Researcher: The target is a contact-dependent growth inhibition system immunity protein from Nocardioides. Its site mixes acidic side chains with nonpolar patches across helices and loops. How does an antibody Fv satisfy both?

The target sequence is MEAELLRQLMAAYFHEDFQDVYGGVWETIDAFVADDPAESVLLPDEIAAVLAEFPTEEATAGYVISLGCCYQPQPNDGGYRGWLAEIARRVSSAVGGARPV

The starting Fv is VH: EVQLQQSGPELVKPGASVKMSCKASGYKFTNYKMHWVKQKPGQGLEWIGYILPRRDFVKYNEKFKGKATLTSDKSSSTAYMELSSLASEDSAVYYCARSEEGNDLLYWGQGTLVTVSA VL: NIMMTQSPSSLAVSAGEKVTMSCKSSQSFQENPLSFMGLAWYQQKPGQSPKLLIYWISNRASGVPDRFTGSGSGTDFTLTISSVQAEDLAVYYCHQRESPRTFGGGTKLEIK

Predicted complex (target, then binder):
Amino acid sequence: MEAELLRQLMAAYFHEDFQDVYGGVWETIDAFVADDPAESVLLPDEIAAVLAEFPTEEATAGYVISLGCCYQPQPNDGGYRGWLAEIARRVSSAVGGARPV
Amino acid sequence: EVQLQQSGPELVKPGASVKMSCKASGYKFTNYKMHWVKQKPGQGLEWIGYILPRRDFVKYNEKFKGKATLTSDKSSSTAYMELSSLASEDSAVYYCARSEEGNDLLYWGQGTLVTVSA
Amino acid sequence: NIMMTQSPSSLAVSAGEKVTMSCKSSQSFQENPLSFMGLAWYQQKPGQSPKLLIYWISNRASGVPDRFTGSGSGTDFTLTISSVQAEDLAVYYCHQRESPRTFGGGTKLEIK
């Protein structure tokens, strides 16, 4: 599975200092989209493929961590799978207009 | 392929400044942190800090604040480090390195030798 | 700051021998699993730039032979070379990525 945009998001944006650089989790997502809106259109499809290939929270977490992600989503917020789904929803809204998730 | 090409060796006098470069190719320069690492002759490695070019965000090891200044030029994909008020303890090889693979330093330049000589 | 202490500072072995070298951190990484996974090993051959060898304690970087094995937990980490080759002559550094990033003092490996 090659999820190049997700890899860039996790490795290049969600690094150990992402909160100092961007302010927070969703500010980091906003920055990713703003930096390259045209490429960001494809991120929701990559996320859908990842969620399909890694159908458990444990498998999804392992994959996202392997991409270099330094943020740990809380279980009460849906964990890694819930976080990825929310990224996809927010990015879809930001680049193509509102799309309910 | 990712390549980091550093500027040539510098022989400088105490009290002077030097500015070295690290030209990157083979990736989106603005998206990744560029780190700088010091190695004195026959000694280990010290992390100086990094710059994130898209944001002009710089993080320094406190030990090097005031000594090192990190900048970049996005149009030429080049990171810079300036060392000020040079003294003998600044004689070292200085590496630039780009993070990847779990935010570890995967790609390294060949190093720039700085020799501070009276 | 997290101090990384390596031992031994140097050793010399014959080709084919097994080598084990140690890295100890001044603080445990286990409070944050991602900090725990930030332990890396670098190889620096004479006259060369450092090269990433092991990341996340035990994962080999691309192109690294499987004779290199990383392990450890808590504050104690180990790099093992199962059958040393002549080209393994280098200094080996452990590294942690919490800010400020720090390297160990290195273990120099020589081949008799």

Modeller: Every structure and binding outcome here is computed, and nothing is measured. Numbering is sequential along each chain. Binder residues carry VH or VL, and the others are the target's.

Researcher: Would VH Arg55 to Trp with VL Trp56 to Ser hurt binding?

Modeller: Yes, it's predicted to hurt badly. In CDR-H2, VH Arg55 pairs with Asp35 and lies against Tyr22, while VL Trp56 in CDR-L2 covers Ile65, Ser66 and Gly68. No reliable pose emerges, so neither change can be singled out.

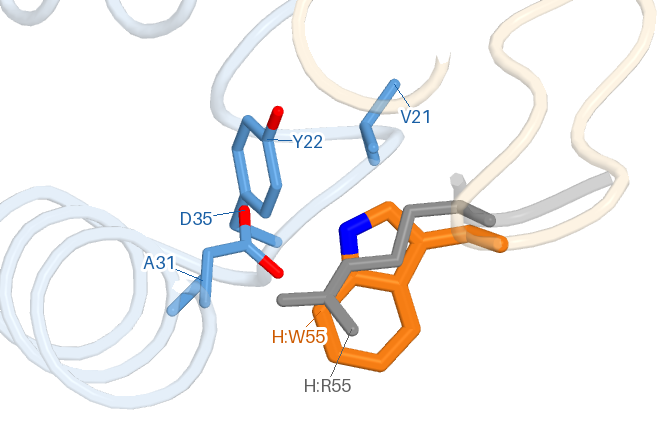
VH Arg55 to Trp near Val21, Tyr22, Ala31 and Asp35, with the old side chain gray, the new one orange and target residues blue. Each close-up shows one of several predicted models, with close polar atoms joined by dashes; the description keeps to bonds found in a majority of the models.

Researcher: Would a design with VH Tyr32 to Phe and VH Gly102 to Ala beat the incumbent, our best so far?

Modeller: Probably not; they'd be even. VH Tyr32 in CDR-H1 rests on Ala12, which Phe only grazes. In CDR-H3, Gly and Ala alike just brush Gly68. We keep the start.

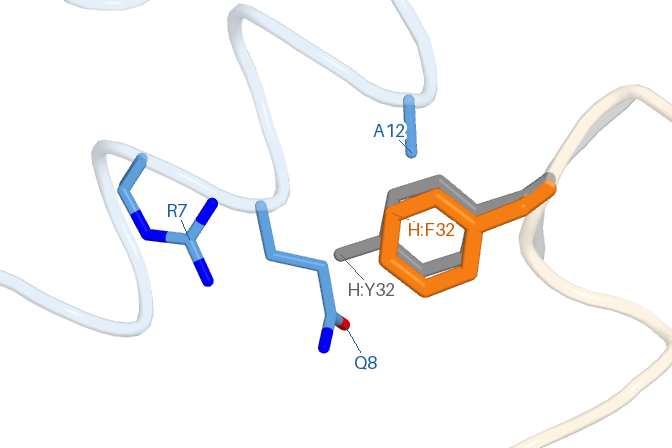
VH Tyr32 to Phe near Arg7, Gln8 and Ala12.

Researcher: Which way does binding move with VH Arg54 to Tyr and VH Asn103 to Glu?

Modeller: Sharply downward in the prediction. VH Arg54 forms a salt bridge with Asp35, and VH Asn103 meets His15. There is no dependable new pose, but removing a positive charge and adding a negative one plausibly clashes with this acidic surface.

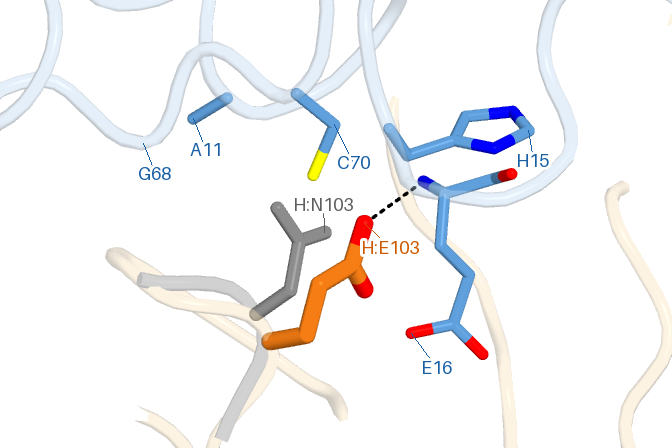
VH Asn103 to Glu near Ala11, His15, Glu16, Gly68 and Cys70.

Researcher: Does VH Asn103 to Leu with VL Trp56 to Gln sacrifice binding strength?

Modeller: No, predicted strength is preserved. Leu keeps the His15 contact and adds Ala11, while Gln only skims Ile65 and Ser66, and VH Lys59 loses its salt bridge to Asp20. Gains and losses may cancel, and the incumbent stays.

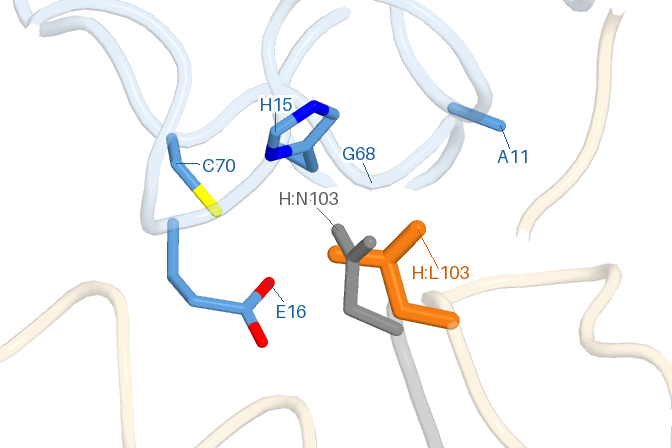
VH Asn103 to Leu near Ala11, His15, Glu16, Gly68 and Cys70.

Researcher: Is complex formation favoured by VH Arg54 to Asp with VH Phe57 to Leu?

Modeller: It's strongly disfavoured in the model, with no trustworthy pose. Asp would bring a like charge to Asp35, where Arg pairs with it. Leu also removes the ring that covers Asp20 and Val21.

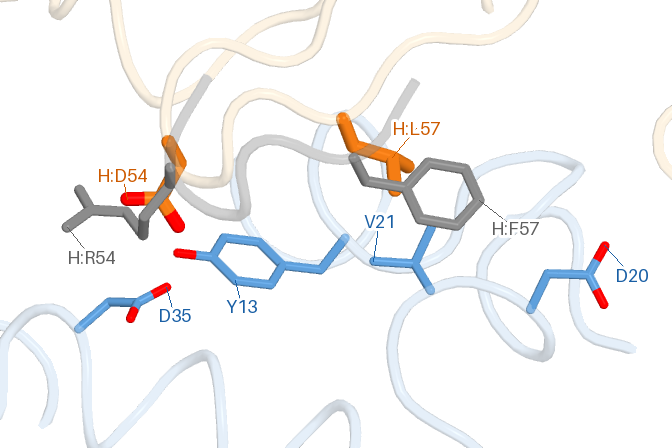
VH Arg54 to Asp and VH Phe57 to Leu near Tyr13, Asp20, Val21 and Asp35.

Researcher: Would VH Arg55 to Trp with VL Leu34 to Asn hurt?

Modeller: Yes, it's predicted to hurt. Trp lies against Tyr22 and Ala31 but gives up the Asp35 salt bridge. In CDR-L1, Asn trades Leu's nonpolar contacts with Ile65 and Cys70 for a hydrogen bond to the Cys69 backbone. Either trade could be the costly one.

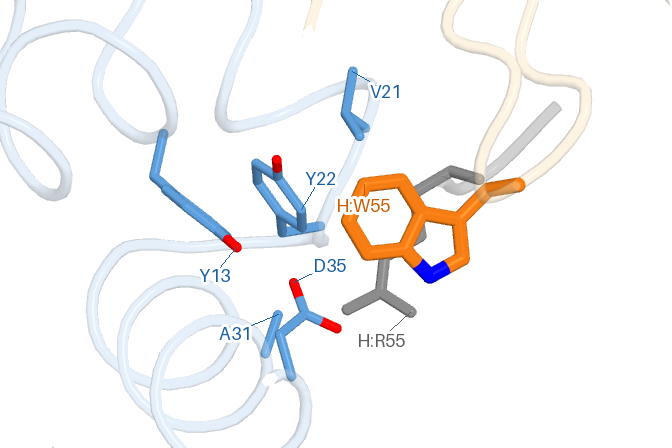
VH Arg55 to Trp near Tyr13, Val21, Tyr22, Ala31 and Asp35.

Researcher: Would VH Lys33 to Tyr with VH Phe57 to Ser beat the incumbent?

Modeller: Probably not; it would fall far short. VH Lys33 lies against His15 and pairs with Glu16. Tyr lacks that charge, and Ser is probably too small to cover Val21, though the pose is too uncertain to confirm either explanation.

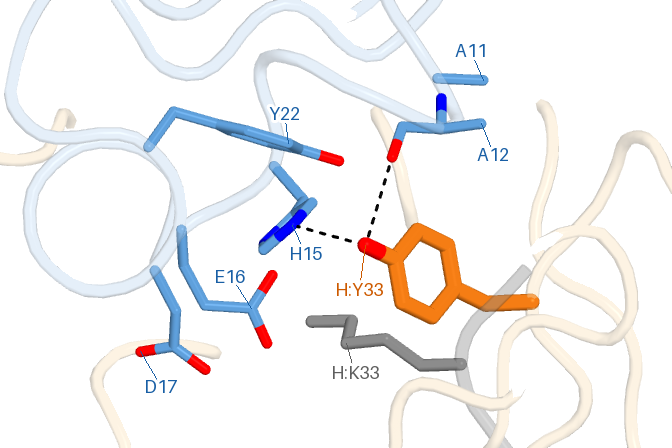
VH Lys33 to Tyr near Ala11, Ala12, His15, Glu16, Asp17 and Tyr22.

Researcher: Which way does binding go with VH Glu101 to Gln and VL Phe36 to Ile?

Modeller: Upward, by a large predicted margin. Neither old residue holds a steady contact. VL Ile36 nestles against Ile65, Cys70 and Gln72, and its backbone hydrogen-bonds to that of Cys70. VH Gln101 only brushes Ser66 and Gly68, but shedding a negative charge may help. VH Asn31 also gains a hydrogen bond to Tyr13, though contacts with Asp20 and Tyr22 are lost. Both changes enter the new incumbent.

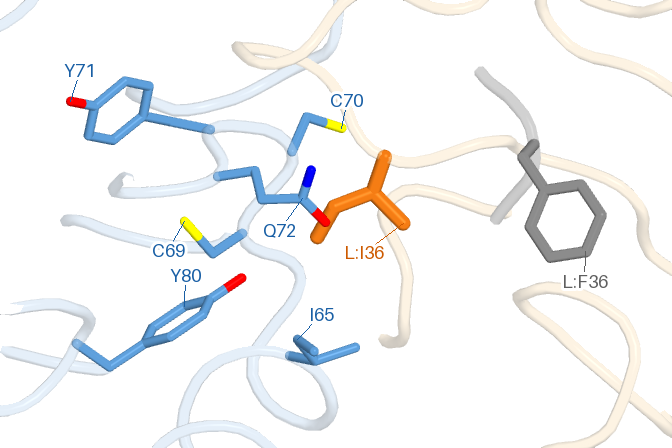
VL Phe36 to Ile near Ile65, Cys69, Cys70, Tyr71, Gln72 and Tyr80, with the old binder overlaid on the new pose.

Researcher: Does VH Leu52 to Gln with VH Asn103 to Ser sacrifice strength?

Modeller: Yes, a great deal of predicted strength. VH Asn103 now touches His15 and Cys70 and hydrogen-bonds to Glu16, whereas Ser, perhaps too short, holds nothing steadily. Leu and Gln both sit lightly by Val21 and Tyr22. The pose shifts, and VH Glu100 loses its salt bridge to Arg7.

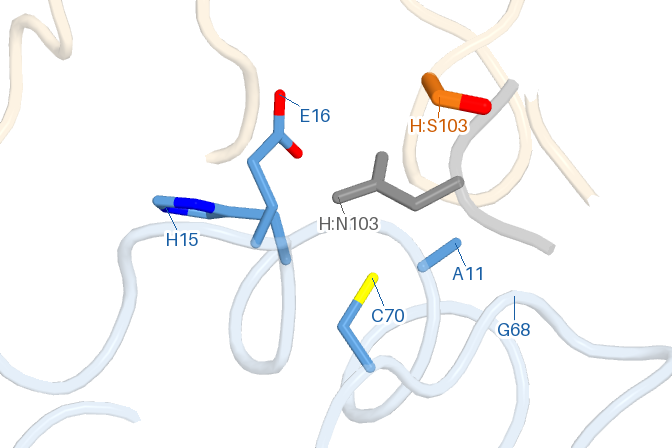
VH Asn103 to Ser near Ala11, His15, Glu16, Gly68 and Cys70.

Researcher: Do VH Lys28 to Thr and VH Asn103 to Ile favour the complex?

Modeller: They're predicted to disfavour it. VH Lys28 in CDR-H1 bridges to Asp36 and Glu39, which short, neutral Thr cannot do. Ile loses Asn's contacts as the binder shifts. Leu was tolerated there in an earlier background, so nonpolar character alone may not explain this.

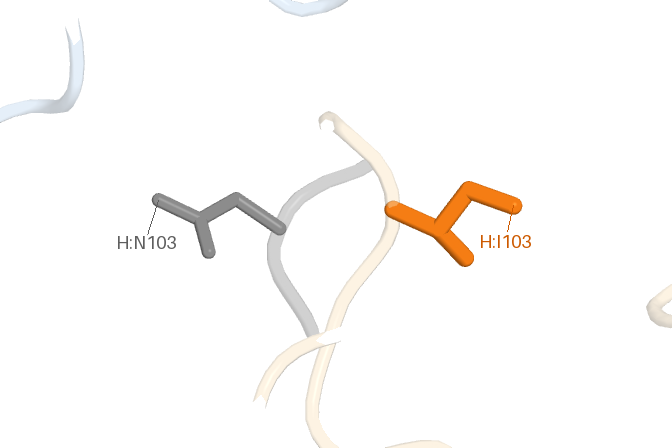
VH Asn103 to Ile, with the old binder overlaid on the new pose and no target residue near enough to draw.

Researcher: Would VH Arg55 to Tyr with VH Phe57 to Tyr hurt?

Modeller: No, it should help, actually. VH Tyr55 gives up the salt bridge but hydrogen-bonds to Asp35 and Tyr22 while lying against Val21 and Tyr22. Unlike Trp, it adds a ring and keeps a polar link to Asp35, which may be the difference. VH Tyr57 retains the Val21 contact. VH Asn103 swaps its Glu16 hydrogen bond for bonds to the Ala11 and Gly68 backbones. Both tyrosines join the incumbent.

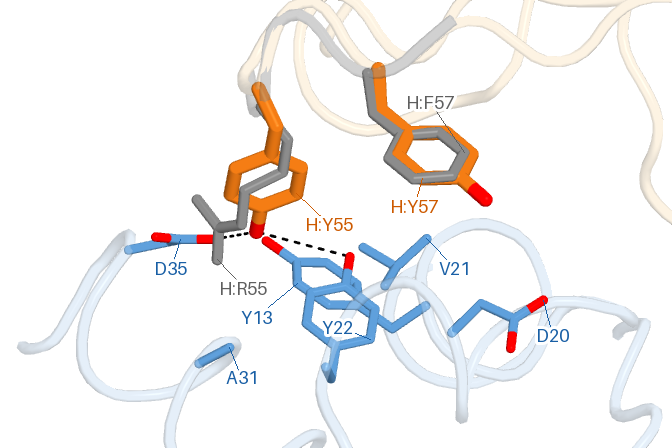
VH Arg55 to Tyr and VH Phe57 to Tyr near Tyr13, Asp20, Val21, Tyr22, Ala31 and Asp35.

Researcher: Would VH Asn31 to Trp with VH Glu100 to Leu beat that?

Modeller: Probably not; it would fall well short. Trp contacts Gln8 where Asn met Tyr13. Leu merely grazes Ala11, losing Glu's salt bridge to Arg7 and its backbone hydrogen bond to Gly68. This basic spot likely wants an acid.

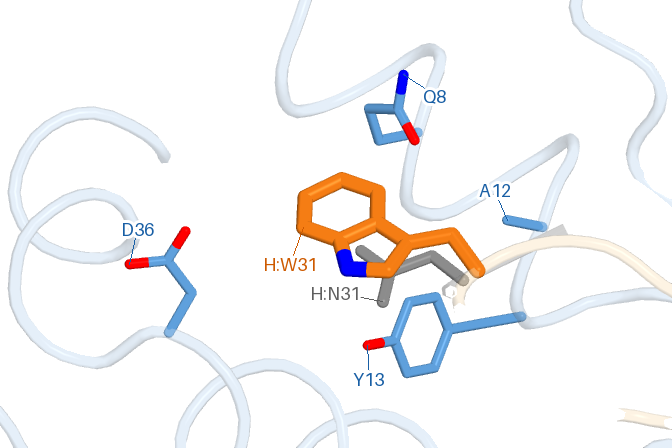
VH Asn31 to Trp near Gln8, Ala12, Tyr13 and Asp36.

Researcher: Which direction does binding take with VH Arg54 to Phe and VL Ile36 to Val?

Modeller: Steeply downward, as modelled. Val keeps the Ile65 contact and the Cys70 backbone bond, though it loses Gln72. Phe still touches Asp35 but cannot pair with its charge, which I suspect matters more. VH Asn103 also loses its hydrogen bonds to the target backbone.

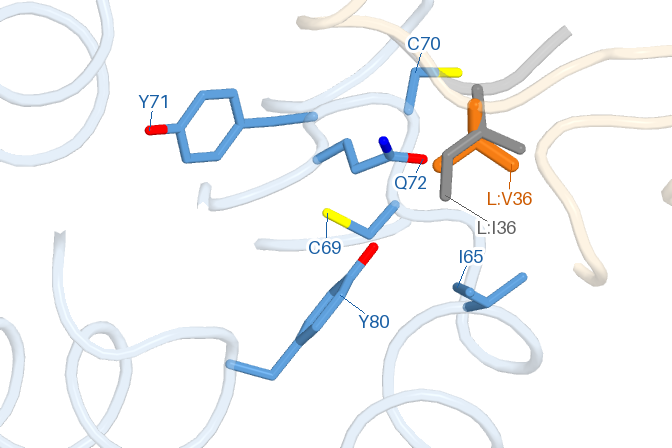
VL Ile36 to Val near Ile65, Cys69, Cys70, Tyr71, Gln72 and Tyr80.

Researcher: Does VH Glu100 to Asp with VH Gly102 to Ala sacrifice strength?

Modeller: Yes, the predicted loss is large. Asp keeps the charge but loses Arg7 and Gly68, so reach seems to matter too. VH Gly102 now makes a backbone hydrogen bond with Ile65, which Ala lacks. Ala seemed harmless earlier, before that bond existed.

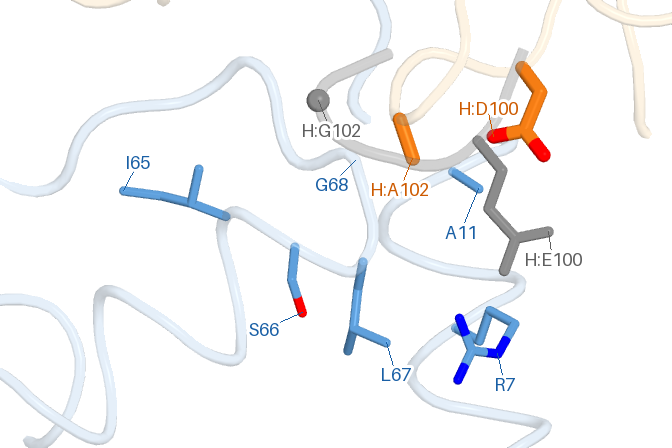
VH Glu100 to Asp and VH Gly102 to Ala near Arg7, Ala11, Ile65, Ser66, Leu67 and Gly68.

Researcher: Is the complex favoured by VH Tyr32 to Ser with VL Leu34 to Ile?

Modeller: It's disfavoured in the prediction. Ile firms up a light contact with Cys70, but Ser loses the ring's hold on Gln8, Ala11 and Ala12. The pose moves, and VH Lys28 loses its salt bridges. Since Phe was tolerated earlier, the ring may be what counts.

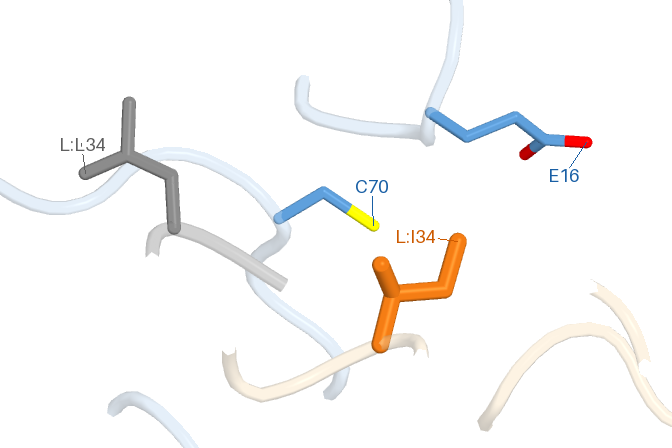
VL Leu34 to Ile near Glu16 and Cys70, with the old binder overlaid on the new pose.

Researcher: Which design comes out best overall?

Modeller: The one carrying VH Tyr55, VH Tyr57, VH Gln101 and VL Ile36. It has a confidently modelled interface and is predicted to bind far better than the start.

Its sequence is VH: EVQLQQSGPELVKPGASVKMSCKASGYKFTNYKMHWVKQKPGQGLEWIGYILPRYDYVKYNEKFKGKATLTSDKSSSTAYMELSSLASEDSAVYYCARSEQGNDLLYWGQGTLVTVSA VL: NIMMTQSPSSLAVSAGEKVTMSCKSSQSFQENPLSIMGLAWYQQKPGQSPKLLIYWISNRASGVPDRFTGSGSGTDFTLTISSVQAEDLAVYYCHQRESPRTFGGGTKLEIK

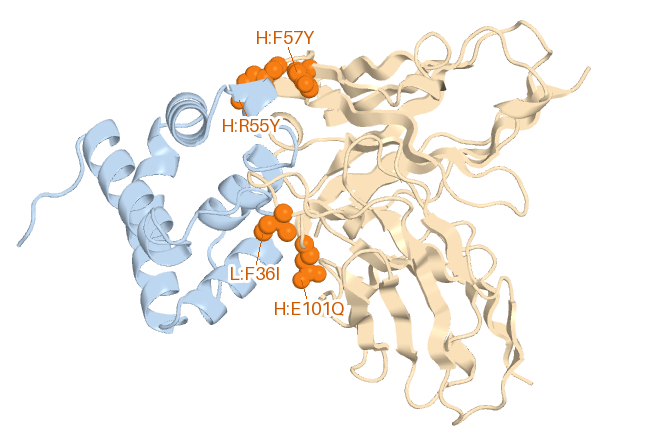
The final complex, with the target pale blue, the binder pale orange and side chains that differ from the start as orange spheres.

Researcher: What does this target want from a binder?

Modeller: The predictions favour positive charges facing its acids: VH Lys28 at Asp36 and Glu39, VH Lys33 and VL Arg101 at Glu16, VH Lys59 at Asp17, and VH Arg54 at Asp35. Arg7 suits a long acid, VH Glu100.

They also favour a ring at VH 32 over Ala11 and Ala12, tyrosines at VH 55 and 57 around Val21, and branched, nonpolar VL Ile36 by Ile65. Backbone hydrogen bonds along the target stretch from Ile65 to Cys70 involve VL Ile36, VH Glu100, VH Gly102 and VH Asn103.

Avoid removing the charge at VH 54, shortening or neutralising VH Glu100, or shrinking interface rings to Ser. Because the changes come in pairs, each single-position preference remains an inference.